Biochemist: The target is a YdhG-like domain-containing protein from Fulvivirgaceae: MKTGIKTADEYLDGLPEDVQVTLEKLRRSIRAAAPKAEEIIRYGIVVFRQGDWLVGFGAFKNHCGFYVMSNSVLKRFEKEVAGYEKATGTIRFPLDKALPAALVKSIVKARMEENEAARVLKEAKASAKKRTAKTSARKKGAKAQK

The starting design is a 74-residue minibinder: MRRERRERVRELLEELRRAGVEMSEEEAEVFYEFIRSPPYSGFDFSEVGGLLLYLEAQGLSFEEEFERFRRRRA

Computed backbone of the complex, before any changes:
């Protein structure tokens, strides 16, 4: 693998032909589910971002990795991915056999949903923290008046 | 095991460099233990980029997590 790879096209062009075909199928499925996602190289692998990190993939000596980055999403698809070797947030699959396109699209959409839910929750927590700070300030003011 | 470990650490150092992380061989020896420790022990040595991406997606700093691990070993 060459150092200084800057694009997904460069990454894929450096792979054996059968691996390139396998990962092009994965790439197409991700793009179909997330057509607005930015496709970049990060940490030497192909990564997709739409506001926040979405999914990624890479090829290694003996397998490909599909980086879902979420154990809860993998749990949601537990039956569909039972036949694959897994790591934390990760599905491993053969160099010469693509993941099913429908499965990939479903996982990517679930990740998009999960990222949106996390954003909403983060905003709700920030609002609650503001209310708690206001309540504490009001209590201190009341004590001072007494 | 000793010769195999040294070869694996050198492979890990190359994967770290591919992921954009420069380490000394001494630091890579410690990182080898880090990536084999819970909760990271499921990652393959070749998947350093995947590990770093996972940490970032969780809102974690690789540098802080690795330094915390180093302090516990000291």
């Amino acid at each position: 693998m060459k150092t200084g790879i800057k694009t997904a096209d460069e990454y894929l062009d450096g792979l054996p032909e059968d691996v390139q075909v396998t990962l092009e199928k994965l790439r197409r499925s991700i793009r179909a589910a997330a057509p607005k996602a930015e496709e970049i190289i990060r940490y030497g692998i192909v990564v997709f971002r739409q506001g926040d990190w979405l999914v990624g993939f890479g090829a290694f000596k003996n397998h490909c990795g599909f980086y879902v980055m979420s154990n809860s999403v993998l749990k949601r698809f537990e039956k569909e991915v039972a036949g694959y070797e897994k790591a934390t947030g990760t599905i491993r699959f053969p160099l010469d056999k693509a993941l099913p396109a429908a499965l990939v699209k479903s996982i990517v959409k679930a990740r998009m949903e999960e990222n949106e839910a996390a954003r909403v929750l983060k905003e709700a927590k920030a609002s609650a923290k503001k209310r708690t700070a206001k309540t504490s300030a009001r209590k201190k003011g009341a004590k001072a008046q007494k | 095991m000793r010769r195999e470990r040294r070869e694996r650490v050198r492979e890990l150092l190359e994967e770290l460099r591919r992921a954009g992380v420069e380490m000394s061989e001494e630091e890579a020896e410690v990182f080898y233990e880090f990536i084999r420790s819970p909760p990271y022990s499921g990652f393959d040595f070749s998947e350093v980029g995947g590990l770093l991406l996972y940490l970032e997606a969780q809102g974690l700093s690789f540098e802080e997590e690795f330094e915390r691990f180093r302090r516990r070993r000291a």

Where do they meet?

Structural biologist: The binder's third helix lies against target R42, Y43, V47, W53 and M69, while the preceding loop reaches target F60, H63, T88 and R92. These structures, and every verdict on whether a mutation helps, harms or spares binding, are computed rather than measured.

Biochemist: Call the best design at each point the parent sequence. What does E47A+L52K do to it?

Structural biologist: Binder E47, in the loop, rests on target F60, hydrogen-bonds to H63 and forms a salt bridge with R92. Binder L52, in helix 3, lies against target Y43. The variant underperforms badly in silico, with no reliable placement on the target. Losing the charge pair and burdening a nonpolar contact with a charge could both contribute.

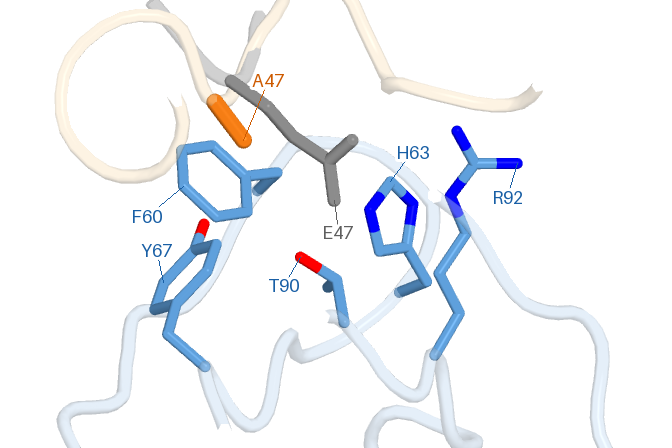
E47A near target F60, H63 and R92, with the old side chain gray, the new one orange and target residues blue. Here and below, any dashes link polar atoms that lie close in one sampled model; the text follows the consensus of the predictions, so the two can differ.

Biochemist: What about G49Y+L52Q?

Structural biologist: Binder G49, in helix 3, grazes target Y43 and I45, next to where L52 meets that same tyrosine. This pair falls far below the parent sequence, and its bound arrangement is uncertain. A ring may not fit where glycine sits, though the polar glutamine could also be responsible.

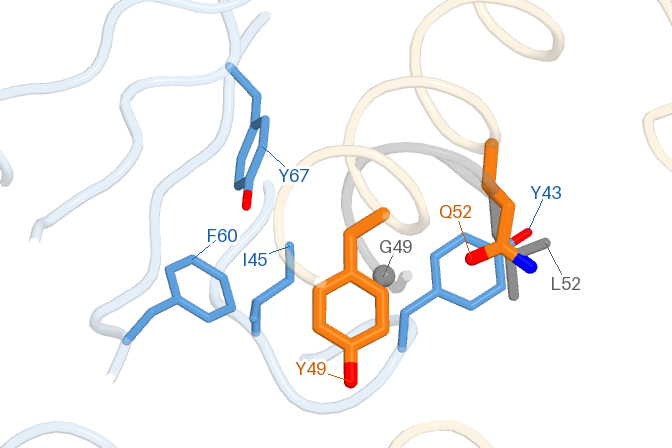
G49Y+L52Q beside target Y43, I45, F60 and Y67.

Biochemist: And G42S+Y54W?

Structural biologist: The loop's G42 makes a backbone hydrogen bond to target R92, and Y54 in helix 3 contacts target M69 and T88. The variant outperforms in silico and becomes the parent sequence. Serine keeps the backbone bond, touches target A87 and hydrogen-bonds to both the backbone and side chain of T88. Tryptophan extends the old contacts to target N71 and G89. A better anchored loop and a broader ring are both plausible reasons.

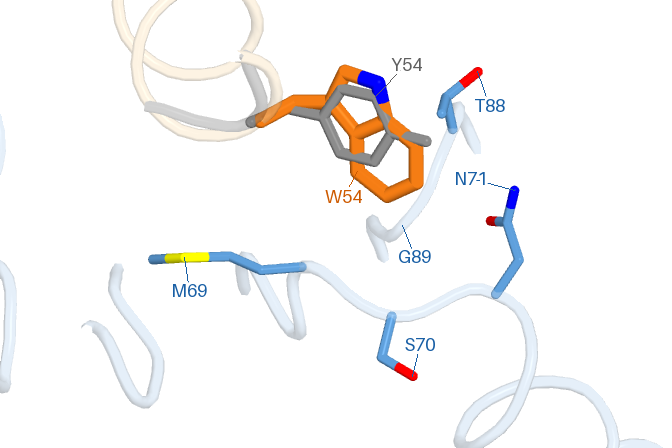
Y54W among target M69, N71, T88 and G89.

Biochemist: How does R18K+F43V+L52F+E56R fare?

Structural biologist: Binder R18, in helix 1, touches target M1, and F43 in the loop touches target A87 and T88. L52 and E56 both lie against target Y43; the glutamate also hydrogen-bonds to target Y43 and W53 and pairs with R42. The computed loss is large. Binder F52 keeps its contact, but K18 and V43 scarcely reach the target, and R56 puts a positive charge near target R42. Repulsion and thinner loop packing are likely causes.

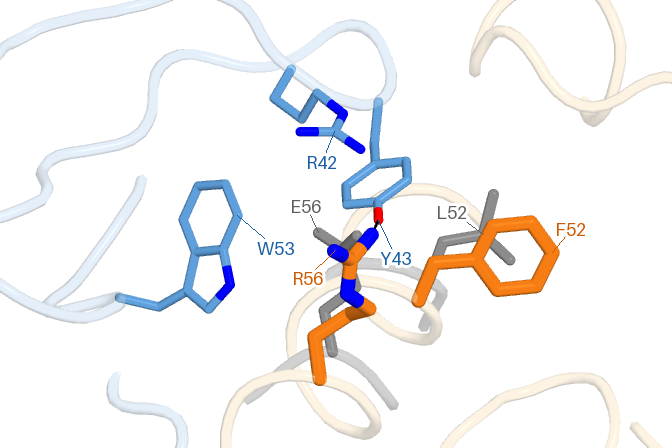
L52F+E56R facing target R42, Y43 and W53.

Biochemist: What happens with F43Y+L53M?

Structural biologist: Binder F43 sits on target A87 and T88, and L53 in helix 3 meets target Y43, I45, V47 and M69. Together the mutations outperform the parent sequence in silico, and both are kept. The binder's new Y43 adds a hydrogen bond to the backbone of target T88. Methionine gives up target I45 but reaches R42 and W53. Its flexibility may suit this largely hydrophobic patch, while the tyrosine may secure the loop.

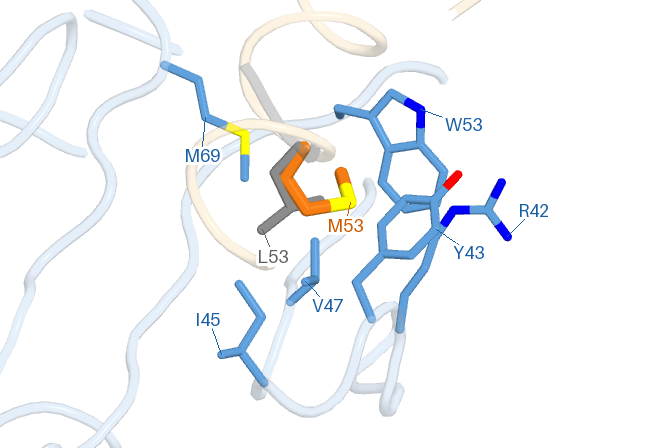
L53M among target R42, Y43, I45, V47, W53 and M69.

Biochemist: Take S37T+D44L+S46E+F62W.

Structural biologist: In the binder's loop, D44 only brushes target H63 and R92, and S46 touches target F60. Neither S37 nor F62, in helix 4, has a consistent partner. This variant outperforms in silico and takes over as the parent sequence. L44 lies against target R92, E46 retains target F60 while bonding to the K61 backbone, and W62 hydrogen-bonds to target Y43. T37 still has no regular contact. The added interactions may reinforce both parts of the site, but no single mutation can be credited.

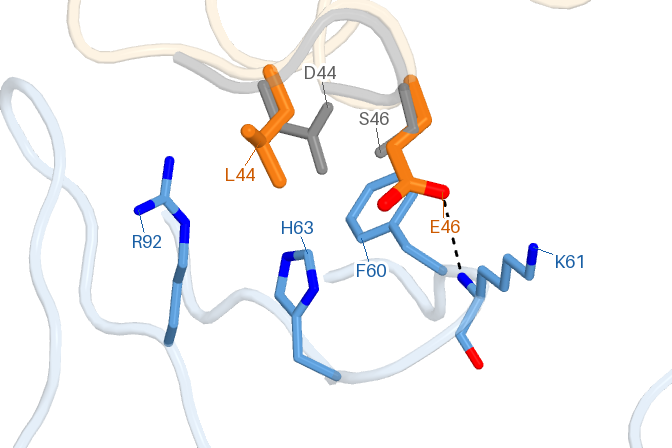
D44L+S46E alongside target F60, K61, H63 and R92.

Biochemist: What does R8E+Q58R do?

Structural biologist: Binder R8, in helix 1, has no lasting target contact, while Q58 in helix 3 hydrogen-bonds to the backbone of target M69. The prediction is about level, so the parent sequence stays. E8 remains unengaged, and R58 preserves the bond, perhaps explaining why it is tolerated despite the nearby positive charge of target R111.

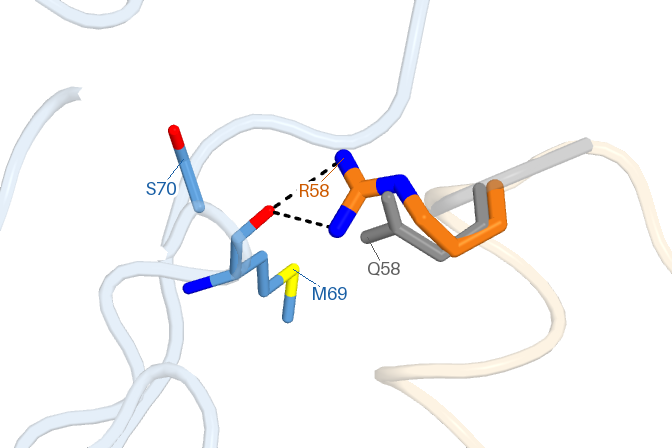
Q58R beside target M69 and S70.

Biochemist: And S42A+L52K?

Structural biologist: Binder S42 engages target A87, T88 and R92, and L52 leans on target Y43. In silico, the variant underperforms by a wide margin. Alanine loses the hydrogen bonds to target T88. Lysine still touches target Y43, but binder A19 and V21 no longer do. Both the loop anchor and the tyrosine's nonpolar surroundings appear to suffer.

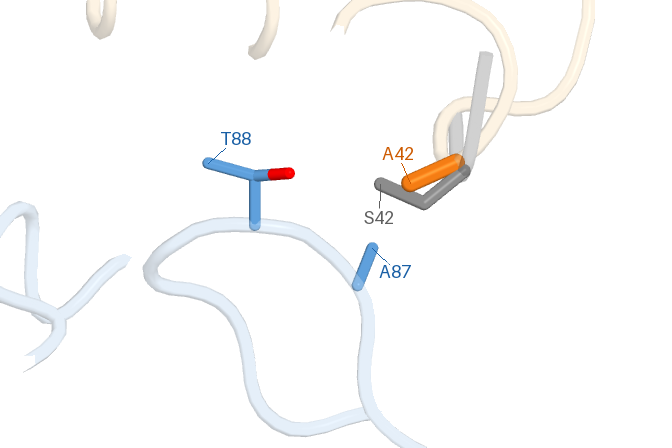
S42A next to target A87 and T88.

Biochemist: How about A19F+M53N?

Structural biologist: Binder A19, in helix 1, touches target Y43, and M53 spans target R42, Y43, V47, W53 and M69. Predicted performance drops steeply. F19 maintains its contact, whereas N53 trades all of methionine's partners for target I45. A short polar side chain probably leaves that patch poorly filled, although the larger F19 may also cost something.

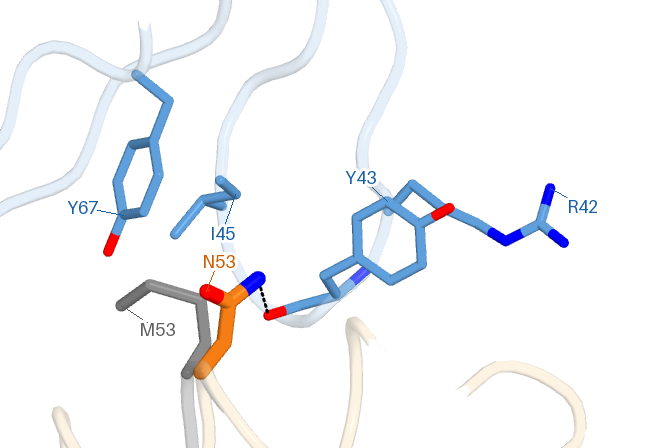
M53N near target R42, Y43, I45 and Y67, with the old binder laid onto the new pose.

Biochemist: What comes of S42D+L44F+E47K+E56N?

Structural biologist: Binder S42 bonds to target T88, L44 rests on target R92, and E47 and E56 form salt bridges with target R92 and R42, respectively. The variant underperforms severely in silico, and no dependable complex emerges. Removing both glutamates, and putting lysine near an arginine, would plausibly spoil the charge match.

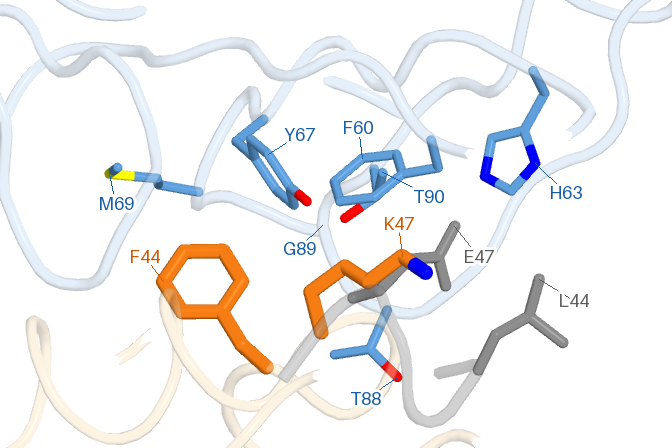
L44F+E47K with target F60, H63, Y67, M69 and T88.

Biochemist: And R18D+L44F+E56N+Q58E?

Structural biologist: Binder R18 now skims target G44, and L44 contacts target R92. E56 engages target R42, Y43 and W53, and Q58 bonds to target M69. The result is far poorer than the parent sequence, with a placement too uncertain to read contacts from. Losing the E56 network is one suspect among several.

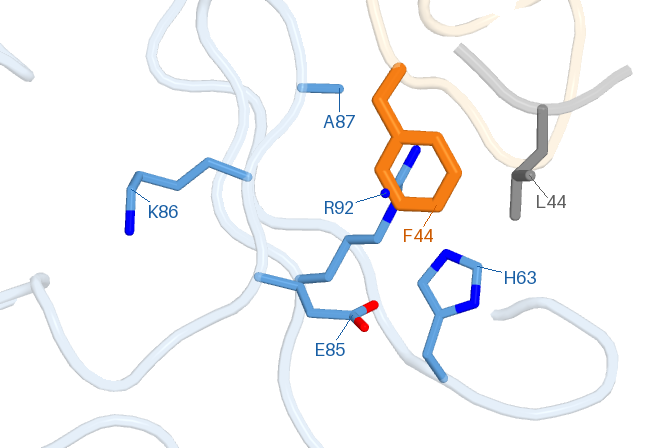
L44F near target H63, E85, A87 and R92, with the variant laid onto the earlier design's pose.

Biochemist: What about P39V+Y43F+E46N+Q58H?

Structural biologist: All four original residues make hydrogen bonds: the backbone of binder P39 to target T88, and binder Y43, E46 and Q58 to the target backbone at T88, K61 and M69, respectively. This combination greatly underperforms in silico. Binder F43 sits against target A87 and T88, but the other replacements hardly make contact, and W62 loses its bond to target Y43. The accumulated loss of hydrogen bonds probably matters.

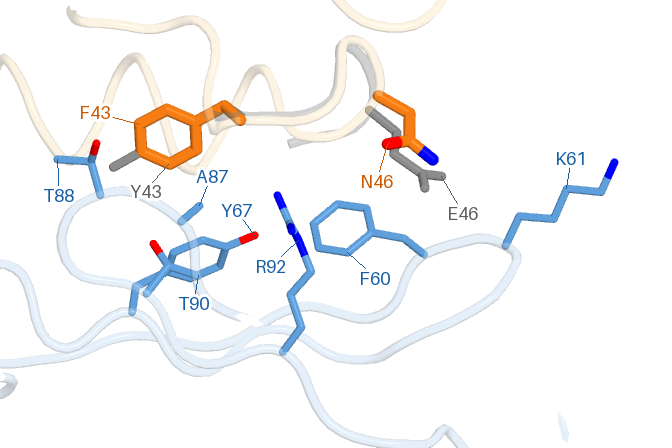
Y43F+E46N near target F60, K61, A87 and T88.

Biochemist: How does Y43E+A57Q compare?

Structural biologist: Binder Y43 touches and bonds to target T88, while A57 in helix 3 sits against target M69. The variant trails far behind, without a trustworthy bound structure. Removing the ring may loosen the loop, and glutamine may crowd a space suited to alanine.

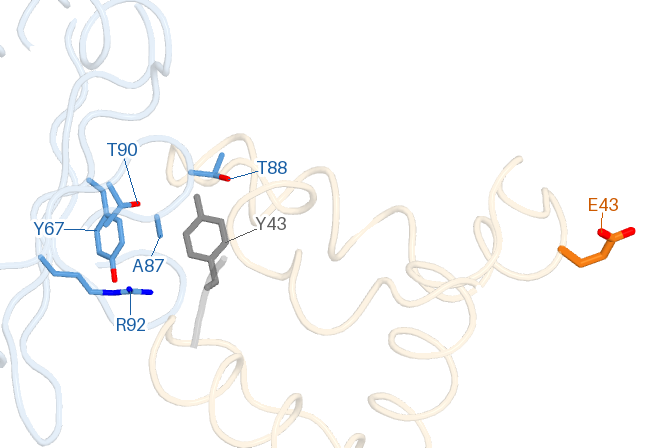
Y43E near target Y67, A87, T88 and R92, with the variant laid onto the earlier design's pose.

Biochemist: Consider E47F+G49A.

Structural biologist: Binder E47 engages target F60, H63 and R92, and G49 lightly touches target Y43 and I45. These mutations underperform heavily in silico. F47 stays against target F60 and H63 but makes neither the hydrogen bond nor the salt bridge. A49 makes fuller contact with glycine's neighbours, while binder P39 and S42 each lose a bond to target T88. Nonpolar packing seems a poor substitute for the loop's polar interactions.

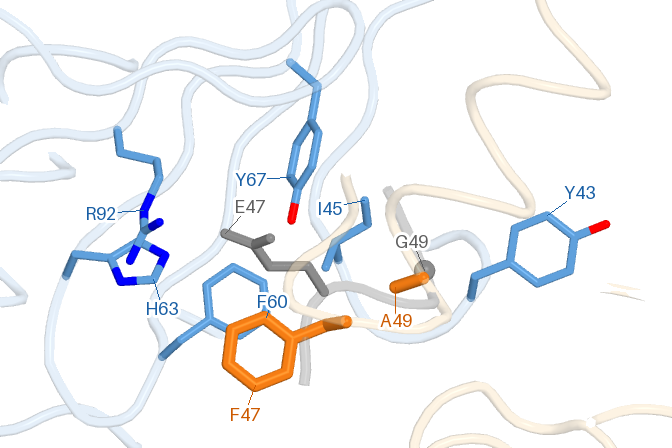
E47F+G49A among target Y43, I45, F60, H63 and R92.

Biochemist: And E47M+M53F?

Structural biologist: Binder E47 bonds to target H63 and R92, and M53 occupies the patch around target V47, W53 and M69. The modelled result is much worse. M47 touches target I45 and F60 without those polar bonds, and F53 reaches target I45, V55 and Y67 while leaving R42 and Y43. Binder L44 gains bonds to target T88 as P39 and S42 lose some, suggesting a shifted loop. The new contacts apparently cannot repay what is lost.

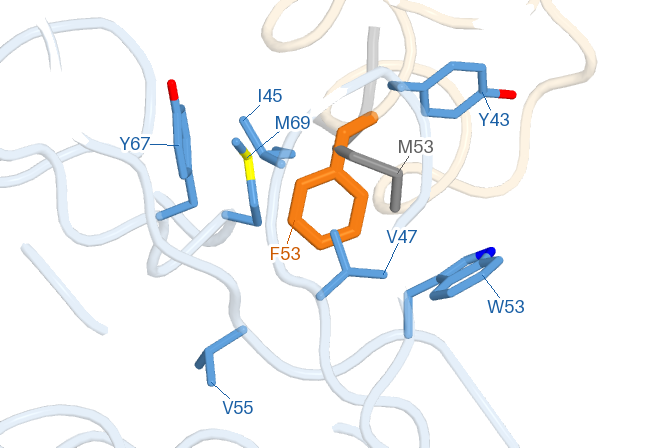
M53F surrounded by target I45, V47, W53, V55, Y67 and M69.

Biochemist: What happens with Y43Q+L44Y?

Structural biologist: Binder Y43 holds target T88, and L44 lies on target R92. The variant underperforms sharply in silico. Y44 keeps that contact and adds a hydrogen bond to target E85, but Q43 scarcely meets target T88, and binder P39 loses its bond there. An aromatic ring at binder position 43 may support the loop in a way that one next door cannot.

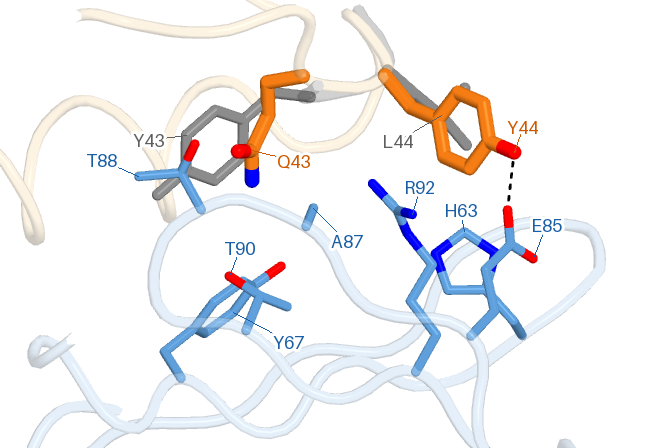
Y43Q+L44Y beside target E85, A87, T88 and R92.

Biochemist: How about Y43F+E47M?

Structural biologist: Binder Y43 bonds to the backbone of target T88, and E47 to target H63 and R92. The pair underperforms the parent sequence in silico. F43 contacts target A87 and T88, and M47 lies against target F60, H63, Y67 and R92. Both therefore fit, which points to their missing hydrogen bonds and salt bridge as the likely cost.

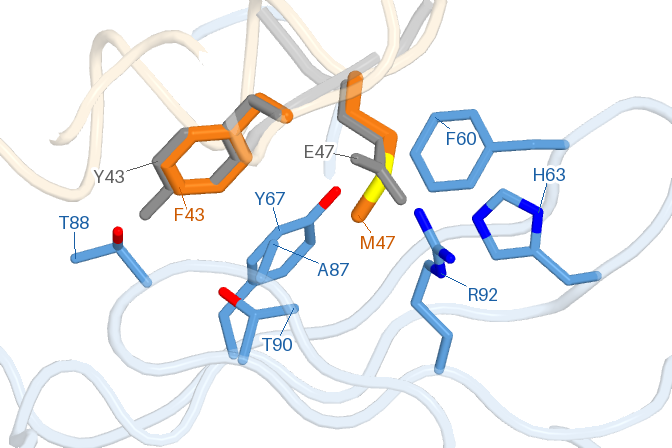
Y43F+E47M with target F60, H63, Y67, A87, T88 and R92.

Biochemist: Which design is best overall?

Structural biologist: The one carrying S37T+G42S+F43Y+D44L+S46E+L53M+Y54W+F62W. It far outperforms the starting design in silico, and its interface is confidently predicted. Its sequence is: MRRERRERVRELLEELRRAGVEMSEEEAEVFYEFIRTPPYSSYLFEEVGGLLMWLEAQGLSWEEEFERFRRRRA

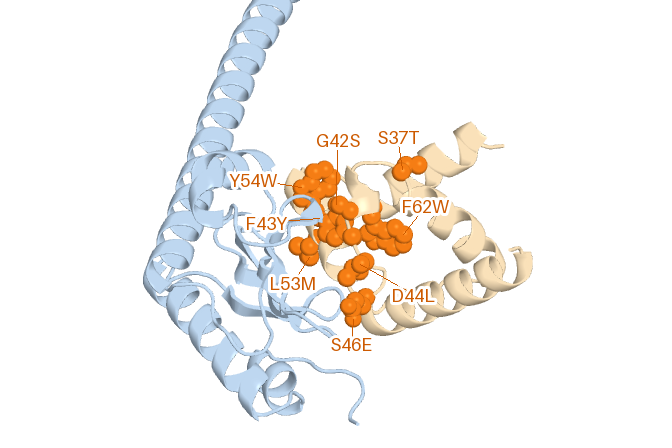
The final complex, with the target pale blue, the binder pale orange and side chains that differ from the start as orange spheres.

Biochemist: So what does this target want from a binder?

Structural biologist: The predictions favor a hydrophobic centre flanked by acidic side chains. Flexible binder M53 covers the patch around target V47 and W53, while broad W54 and small A57 meet target M69. Binder E47 and E56 pair with target R92 and R42 and add hydrogen bonds nearby.

In the binder's loop, they favor hydroxyl-bearing S42 and Y43 at target T88, nonpolar L44 against target R92, and E46 reaching the target K61 backbone. Target Y43 is best surrounded by nonpolar binder A19, V21 and L52, with a hydrogen bond from W62. Binder position 58 suits a long hydrogen-bond donor, glutamine or arginine.

The predictions discourage replacing E47 or E56, removing the ring at binder position 43, putting polar residues at 52 or 53, or enlarging G49 or A57. Because every variant combines mutations, these preferences for individual positions remain inferences.